# Fitting a minibinder to a Gemella N-acetyltransferase

Our target was an N-acetyltransferase from Gemella, or possibly one domain of it. The site of interest spanned a helical surface, neighbouring strands and a loop.

Here is the target: MEFRLNSTGEKLYFGDNENIANIYLLFPKKSDKVQVITKIYVDEQYRGQGIAGKLMATVVEYANKNNIKLEATCPYAISWFEKNNKDK

And here is the 94-residue minibinder we began with: MSKEELKKRIKELDNKILSIIDEYESKMSPYDREALSVFKSFFDIGPDDLHDAKFLLRYYERHYKESGKEIFKEIVELLKERVKAYEELEKLEQ

Predicted structure:
Amino acid sequence: MEFRLNSTGEKLYFGDNENIANIYLLFPKKSDKVQVITKIYVDEQYRGQGIAGKLMATVVEYANKNNIKLEATCPYAISWFEKNNKDK
Amino acid sequence: MSKEELKKRIKELDNKILSIIDEYESKMSPYDREALSVFKSFFDIGPDDLHDAKFLLRYYERHYKESGKEIFKEIVELLKERVKAYEELEKLEQ
């Protein structure tokens, strides 16, 4: 499964058309170097496949490559970031 | 319980929570509907773990406290059982 980035750099999605995507992650720009993960959507037909985690890994890789600091208001993303710092 | 019995219990609890969400989602305000969707977004991440289970419990405990709606208390009680199942599962996997 390969995700695409929309033209503004604020949405990852699956498929050919971002407007009808059944799988997507929104991370709007807060400032020049900061973006905020606000929503992750996975349609019920795709549940149980770890897709939300794959979206997170993809957005983190993109952010690292582009020197973007990621923040999150989406509960899933907040939990995901907590887990990746859990060995404190 | 065995590891397999605990995994089956978690699946049963998941199905109960999803059934509640599916039944009530259309009947609720946008605020409460968004809260109901949180469990669904975690449901697809498999595998989840004790951290996620505790996070979900904290999330719905807060939402119940703020909203006062009994549907969220019902979800909280199921999530408490779910956390217990994950705690037992971790003991078996040490």

At the outset, the binder's second and third helices lay against target residues including Arg47, Pro75, Tyr76 and Glu82. Each candidate applied one or two swaps to the baseline, meaning the best design so far. Every structure and every effect on binding that I describe was computed rather than measured.

## Candidate 1: F55P

Let's begin in the binder's third helix, where F55P replaced a phenylalanine resting on the target's Pro75, Ile78, Ser79 and Glu82. The swap weakened predicted binding, and the starting design remained our baseline. No reliable pose emerged, but proline probably both removed a broad contact surface and disturbed the helix.

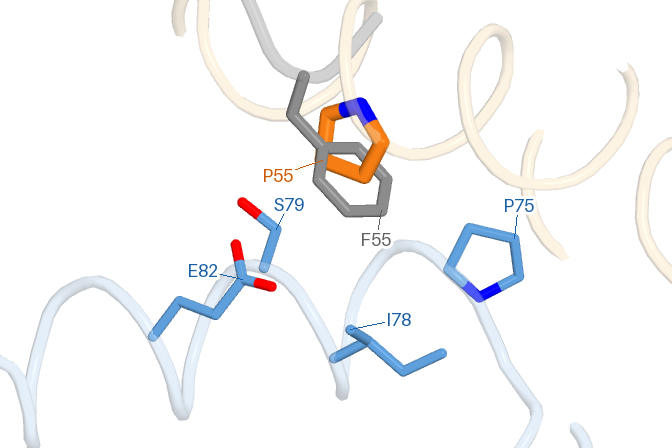
F55P beside target Pro75, Ile78, Ser79 and Glu82, with the old side chain gray, the new one orange and target residues blue. Only one of the repeated predictions is pictured each time, with dashes for its possible hydrogen bonds; a bond that most other predictions lack is treated as absent in the text.

## Candidate 2: K40I and F55Y

K40I removed a second-helix lysine lying against the target's similarly charged Arg47, while F55Y added a hydroxyl to the ring we just met. With these swaps, the binder was predicted to hold the target less firmly. Its placement was uncertain, so I can't say whether easing the charge repulsion offered anything, or which swap was responsible.

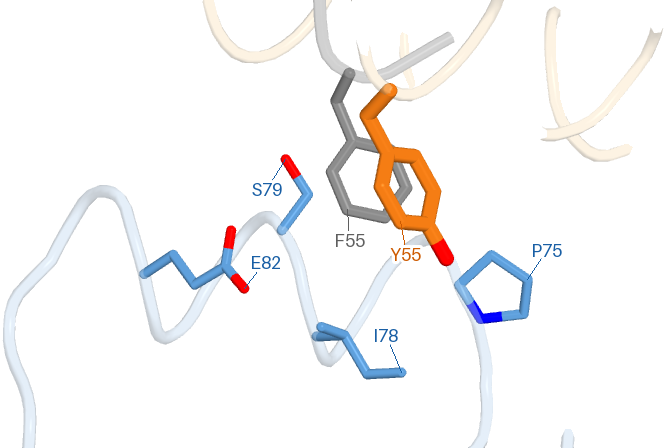
F55Y beside target Pro75, Ile78, Ser79 and Glu82.

## Candidate 3: F55W

What about a larger ring? F55W put tryptophan where phenylalanine had covered the patch around target Pro75 and Ile78. Modelled target engagement fell relative to the baseline. There was no trustworthy structure to inspect, though the bulkier ring may have been hard to accommodate.

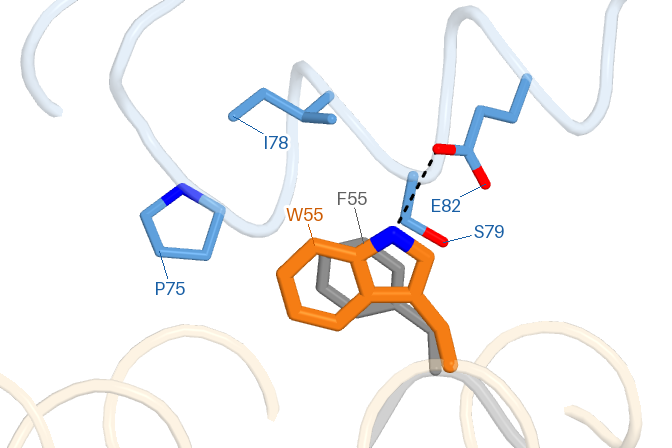
F55W with target Pro75, Ile78, Ser79 and Glu82.

## Candidate 4: L18M and F42Y

L18M changed a first-helix leucine with no consistent target contact. F42Y changed a second-helix phenylalanine that touched target Pro75, Tyr76 and Ser79. This variant showed poorer predicted binding and could not be placed with confidence. Burying a hydroxyl without a partner can be costly, but the methionine may also have affected the binder's own packing.

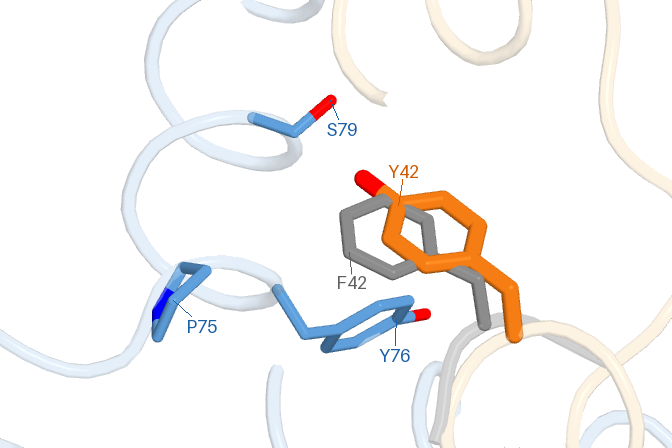
F42Y, with the variant laid onto the earlier design's pose, near target Pro75, Tyr76 and Ser79.

## Candidate 5: I45L

Further along the second helix, I45L replaced an isoleucine whose contact was target Tyr76. The swap greatly improved predicted binding and gave us a new baseline. Leucine kept that contact and also reached the target's Ile40, Val42 and Ala52. Notice that these side chains have the same atoms, but leucine branches one carbon further from the backbone. That shape probably let it settle deeper into this hydrophobic pocket.

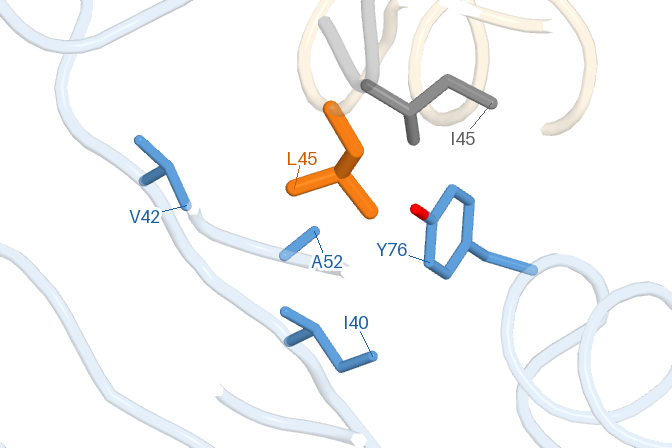
I45L, with the old binder laid onto the new pose, among target Ile40, Val42, Ala52 and Tyr76.

## Candidate 6: F42L and F55V

F42L and F55V exchanged two aromatic rings, both touching target Pro75 and Ser79, for smaller aliphatic side chains. With this pair, the modelled grip was far looser, and we kept the I45L baseline. The binder's Leu42 retained target Pro75 and Tyr76 but lost Ser79, while its Val55 lost Glu82. Binder Tyr59 came to rest on Pro75, yet that apparently could not replace the surface the rings had covered.

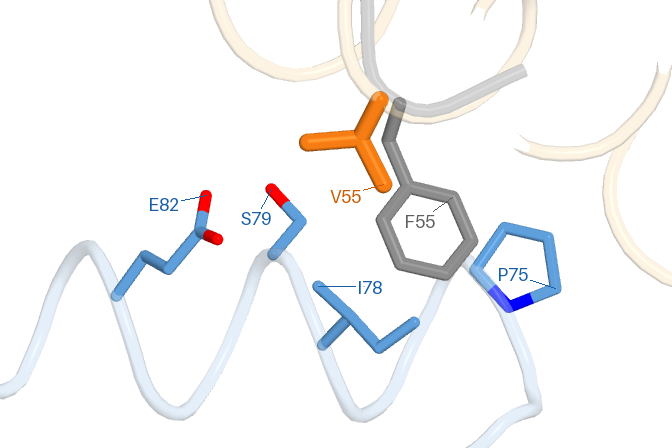
F55V, with the old binder laid onto the new pose, beside target Pro75, Ile78, Ser79 and Glu82.

## Candidate 7: F55Y and R58L

F55Y returned to the ring over target Pro75, now with R58L, which replaced a third-helix arginine salt-bridged to target Glu82. Computed engagement dropped far below the baseline. The tyrosine no longer met Pro75, and the leucine made no lasting contact. Losing the charge pair was a plausible cost, although we can't separate it from the altered ring packing.

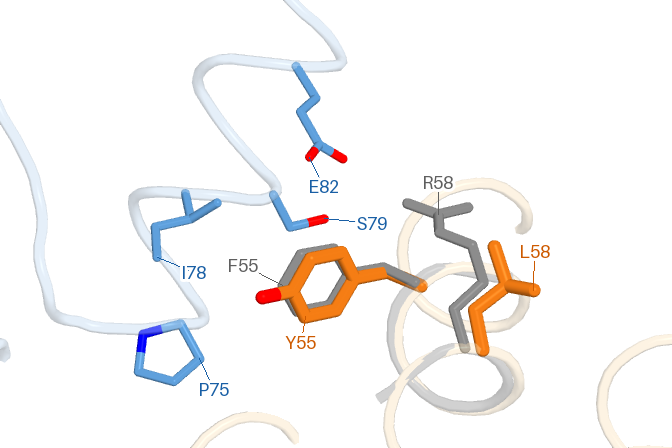
F55Y and R58L near target Pro75, Ile78, Ser79 and Glu82.

## Candidate 8: L45R

L45R put arginine in place of the leucine nestled among target Ile40, Val42, Ala52 and Tyr76. The variant showed much poorer predicted binding. No dependable pose was found, but a long, charged side chain would presumably be ill suited to such oily surroundings.

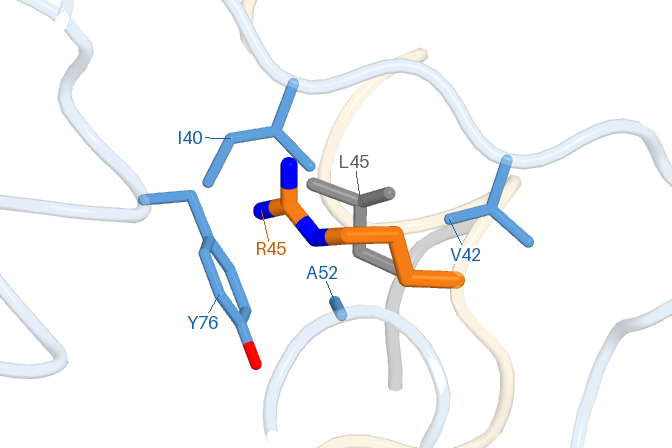
L45R with target Ile40, Val42, Ala52 and Tyr76.

## Candidate 9: D44A and P47A

D44A removed a second-helix aspartate that, in this baseline, lay against target Arg47 and formed a salt bridge with it. P47A replaced a loop proline that only grazed target Gly48 and Gly50. Together the swaps improved predicted binding, and both joined I45L in the baseline.

The binder's Ala44 still touched Arg47, without the salt bridge, and its Ala47 now met target Tyr76. Perhaps releasing proline's backbone constraint let the loop approach that ring. Since the swaps came together, neither can take the credit alone.

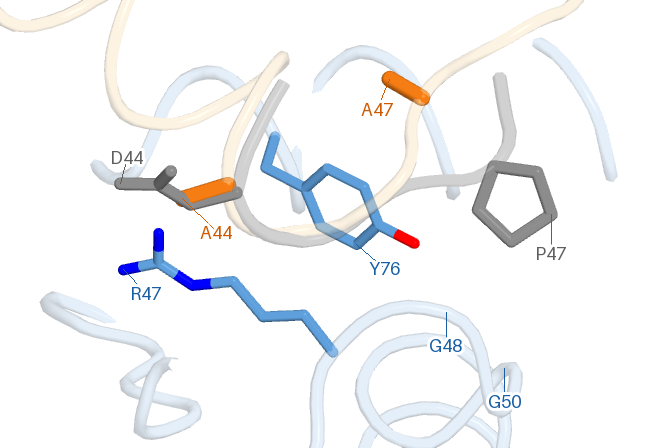
D44A and P47A near target Arg47, Gly48, Gly50 and Tyr76.

## Candidate 10: L45G and D49L

L45G stripped away the side chain filling the pocket beside target Tyr76, and D49L replaced a loop aspartate salt-bridged to target Lys83. With both, the binder was expected to hold on far less firmly, and its position was unresolved. An emptied pocket, a more flexible backbone and a missing charge pair could all have contributed.

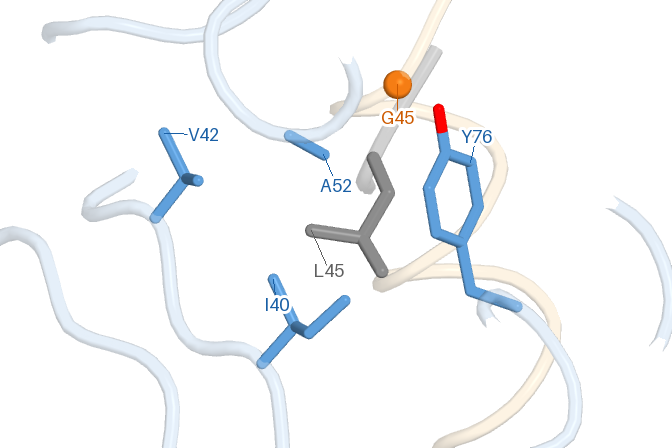
L45G with target Ile40, Val42, Ala52 and Tyr76.

## Candidate 11: L45E

L45E brought a negative charge to where leucine touched target Ile40, Val42, Ala52 and Tyr76. Predicted engagement was sharply reduced. Glutamate kept these contacts except for Ile40. Elsewhere, binder His51 gained a hydrogen bond to target Ser79, and binder Asp49 stopped packing against target Lys83. The likely penalty was taking a carboxylate out of water and into a nonpolar pocket.

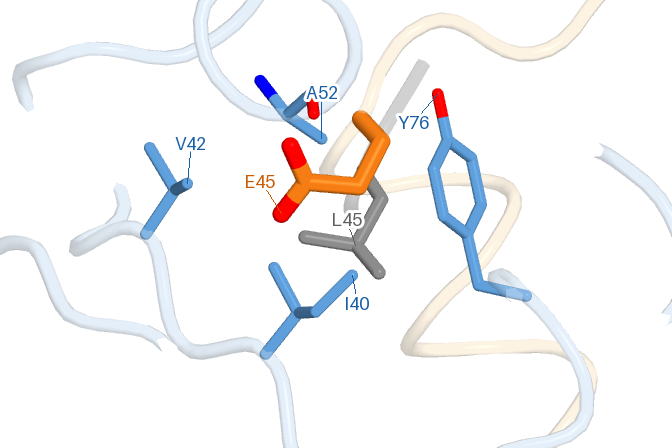
L45E among target Ile40, Val42, Ala52 and Tyr76.

## Candidate 12: L45F

L45F offered that same pocket an aromatic ring in place of leucine. This variant showed poorer computed binding, although the setback was milder than with the charged residues. Phenylalanine still touched target Ile40, Val42, Ala52 and Tyr76, so the contacts alone don't explain the result. The larger, flatter side chain may simply have fitted less comfortably.

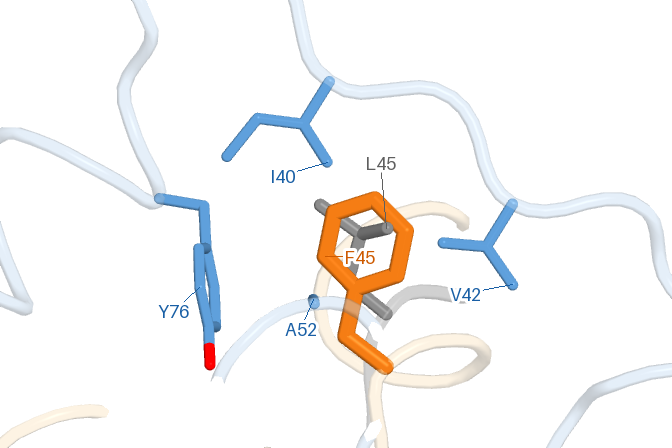
L45F among target Ile40, Val42, Ala52 and Tyr76.

## Candidate 13: L45D

L45D exchanged the pocket leucine, which reached as far as target Ile40 and Val42, for a short acid. The swap greatly weakened predicted binding. Aspartate stayed against the target's Ala52 and Tyr76 and formed hydrogen bonds to Tyr76 and the Gly53 backbone, while its own backbone bonded to that of Gly50. But it lost Ile40 and Val42.

Binder Phe43 picked up target Arg47, whereas binder Ala47 and His51 lost their packing against Tyr76 and Ser79, respectively. The new hydrogen bonds apparently could not repay the lost hydrophobic burial.

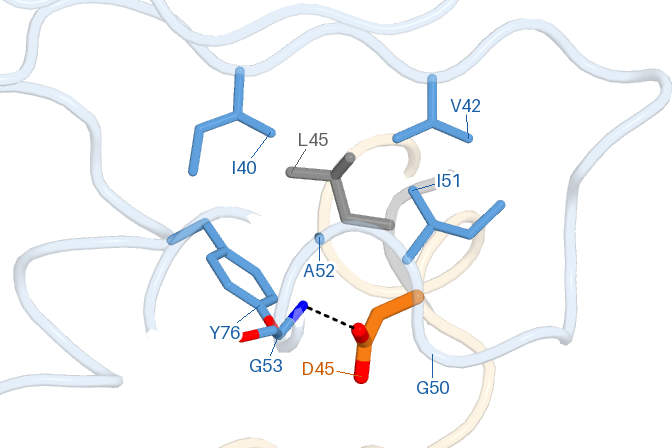
L45D with target Ile40, Val42, Gly50, Ala52, Gly53 and Tyr76.

## Candidate 14: D49W and D52E

Now consider the binder aspartates paired with target Lys83. D49W replaced the one in the loop, and D52E lengthened the one in the third helix, which also hydrogen-bonded to target Ser79. With these swaps, the modelled hold was much weaker. Tryptophan found no stable contact, and glutamate merely brushed target Tyr76, Ser79 and Lys83. Both salt bridges vanished although position 52 kept its charge, suggesting that geometry mattered too.

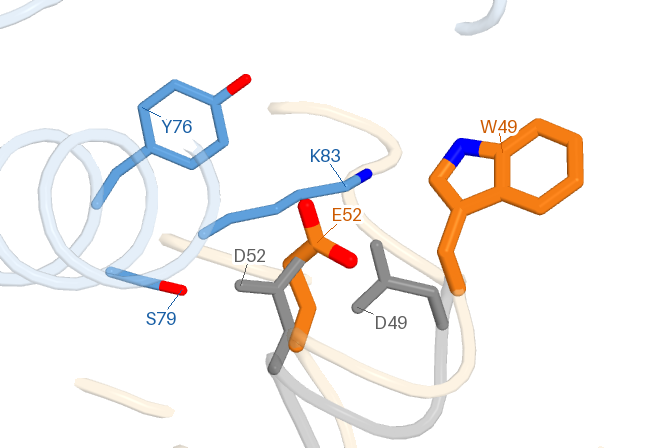
D52E and D49W near target Tyr76, Ser79 and Lys83.

## Candidate 15: A44W and Y59I

A44W enlarged the alanine lying against target Arg47, and Y59I replaced a third-helix tyrosine in faint contact with target Pro75. Computed engagement was lower than the baseline's. Tryptophan kept Arg47 and added the target's Glu44, while isoleucine had no persistent partner. The contacts don't clearly account for this loss, and either swap could have caused it.

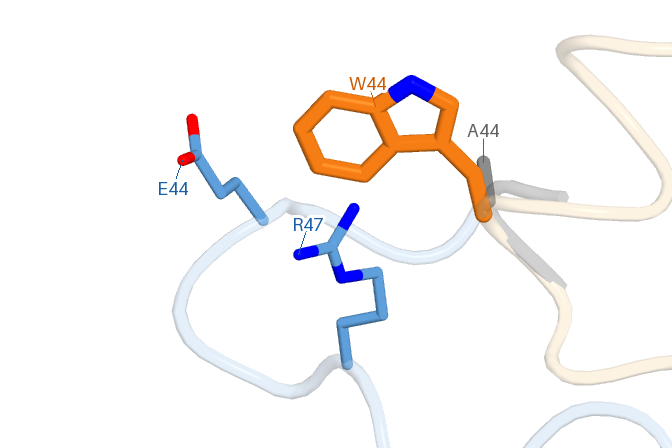
A44W beside target Glu44 and Arg47.

## Candidate 16: A44W and A47I

Here A44W, again next to target Arg47, came with A47I, which enlarged the loop alanine touching target Tyr76. The variant showed far poorer predicted binding. Tryptophan met target Glu44 and Arg47, and isoleucine kept Tyr76, but binder His51 lost its hydrogen bond to target Glu82. The combined bulk may have disturbed how the third helix sat.

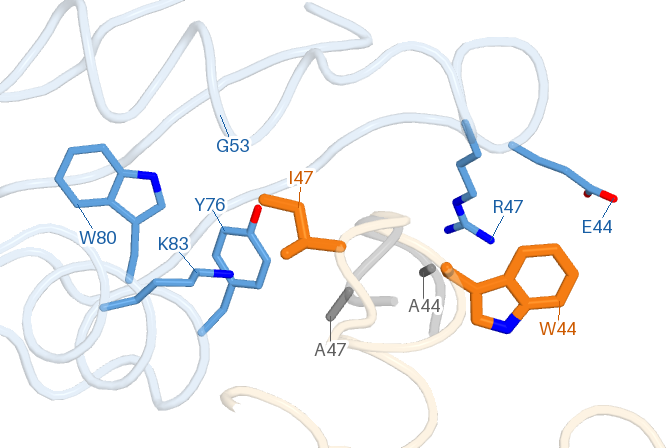
A44W and A47I near target Glu44, Arg47, Gly53, Tyr76, Trp80 and Lys83.

## Candidate 17: D52L

D52L put a nonpolar side chain where aspartate had hydrogen-bonded to target Ser79 and paired with Lys83. The swap weakened predicted binding substantially. Leucine only skimmed target Tyr76 and Ser79. Although binder Phe43 gained target Arg47, the binder's Asp49, His51 and Phe55 lost packing against Lys83, Ser79 and Glu82, respectively. This lone swap suggested that Asp52 helped seat its neighbours as well as making bonds of its own.

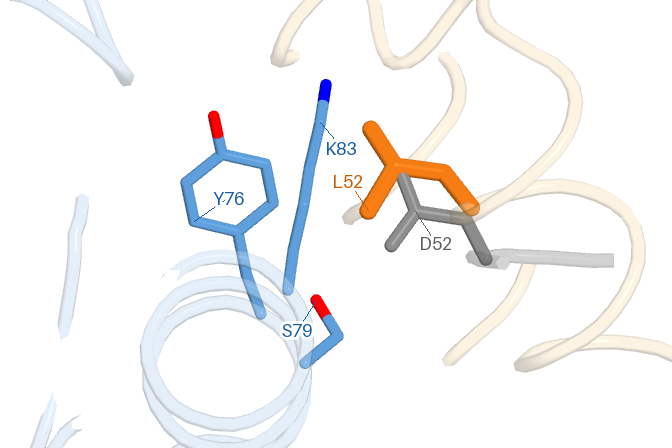
D52L beside target Tyr76, Ser79 and Lys83.

## Candidate 18: L45D and A47P

L45D again replaced the pocket leucine, while A47P restored proline where alanine had touched target Tyr76. With this pair, the binder was predicted to hold the target far less firmly. Its pose shifted. Aspartate formed hydrogen bonds to target Tyr76 and the Gly50 and Gly53 backbones but missed Ile40 and Val42, and proline kept no regular contact.

Binder Ala44 gained a backbone hydrogen bond with target Gly48, while binder Asp49 lost its packing against Lys83 and binder His51 its bond to the Ser79 backbone. Again, new polar contacts seemed a poor exchange for a filled pocket.

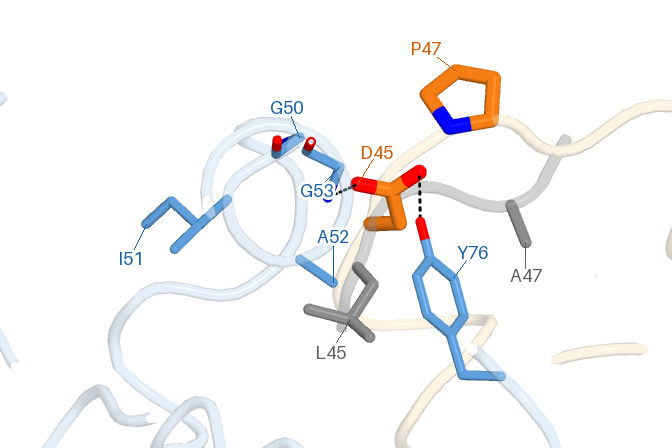
L45D and A47P, with the old binder laid onto the new pose, near target Gly50, Ile51, Ala52, Gly53 and Tyr76.

## What this target wants from a binder

The best design was candidate 9, carrying D44A, I45L and P47A. Its predicted binding was far better than the starting design's, and its interface was modelled with confidence.

Here is its sequence: MSKEELKKRIKELDNKILSIIDEYESKMSPYDREALSVFKSFFALGADDLHDAKFLLRYYERHYKESGKEIFKEIVELLKERVKAYEELEKLEQ

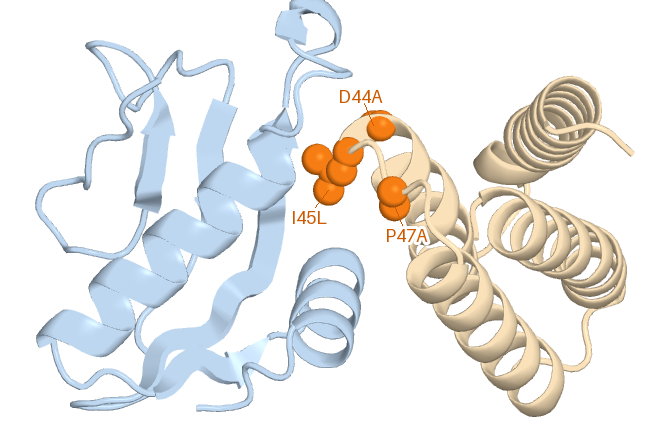
The whole final complex, with the target pale blue, the binder pale orange and the side chains changed by D44A, I45L and P47A as orange spheres.

So what did the predictions favor? Most clearly, they favored leucine at binder position 45, against target Ile40, Val42, Ala52 and Tyr76. Isoleucine and phenylalanine both fell short, so shape seemed to matter alongside hydrophobicity. Charged residues fared far worse, as did the pair containing glycine.

Around target Pro75, the predictions favored phenylalanines at binder positions 42 and 55, with Val38 alongside. Proline and tryptophan at 55 each hurt alone, while tyrosines and smaller aliphatic residues appeared only in unsuccessful pairs.

The target's Ser79, Glu82 and Lys83 were best served by polar partners: binder Asp49 and Asp52 facing Lys83, Arg58 facing Glu82, and His51 hydrogen-bonding to Glu82 and the Ser79 backbone. Of these, only Asp52 was tested alone. At binder positions 44 and 47, paired swaps pointed toward small alanines.

Overall, the predictions favored filling the pocket snugly, keeping the rings and charge pairs along the target's helix, and avoiding charge inside the pocket or extra bulk beside it.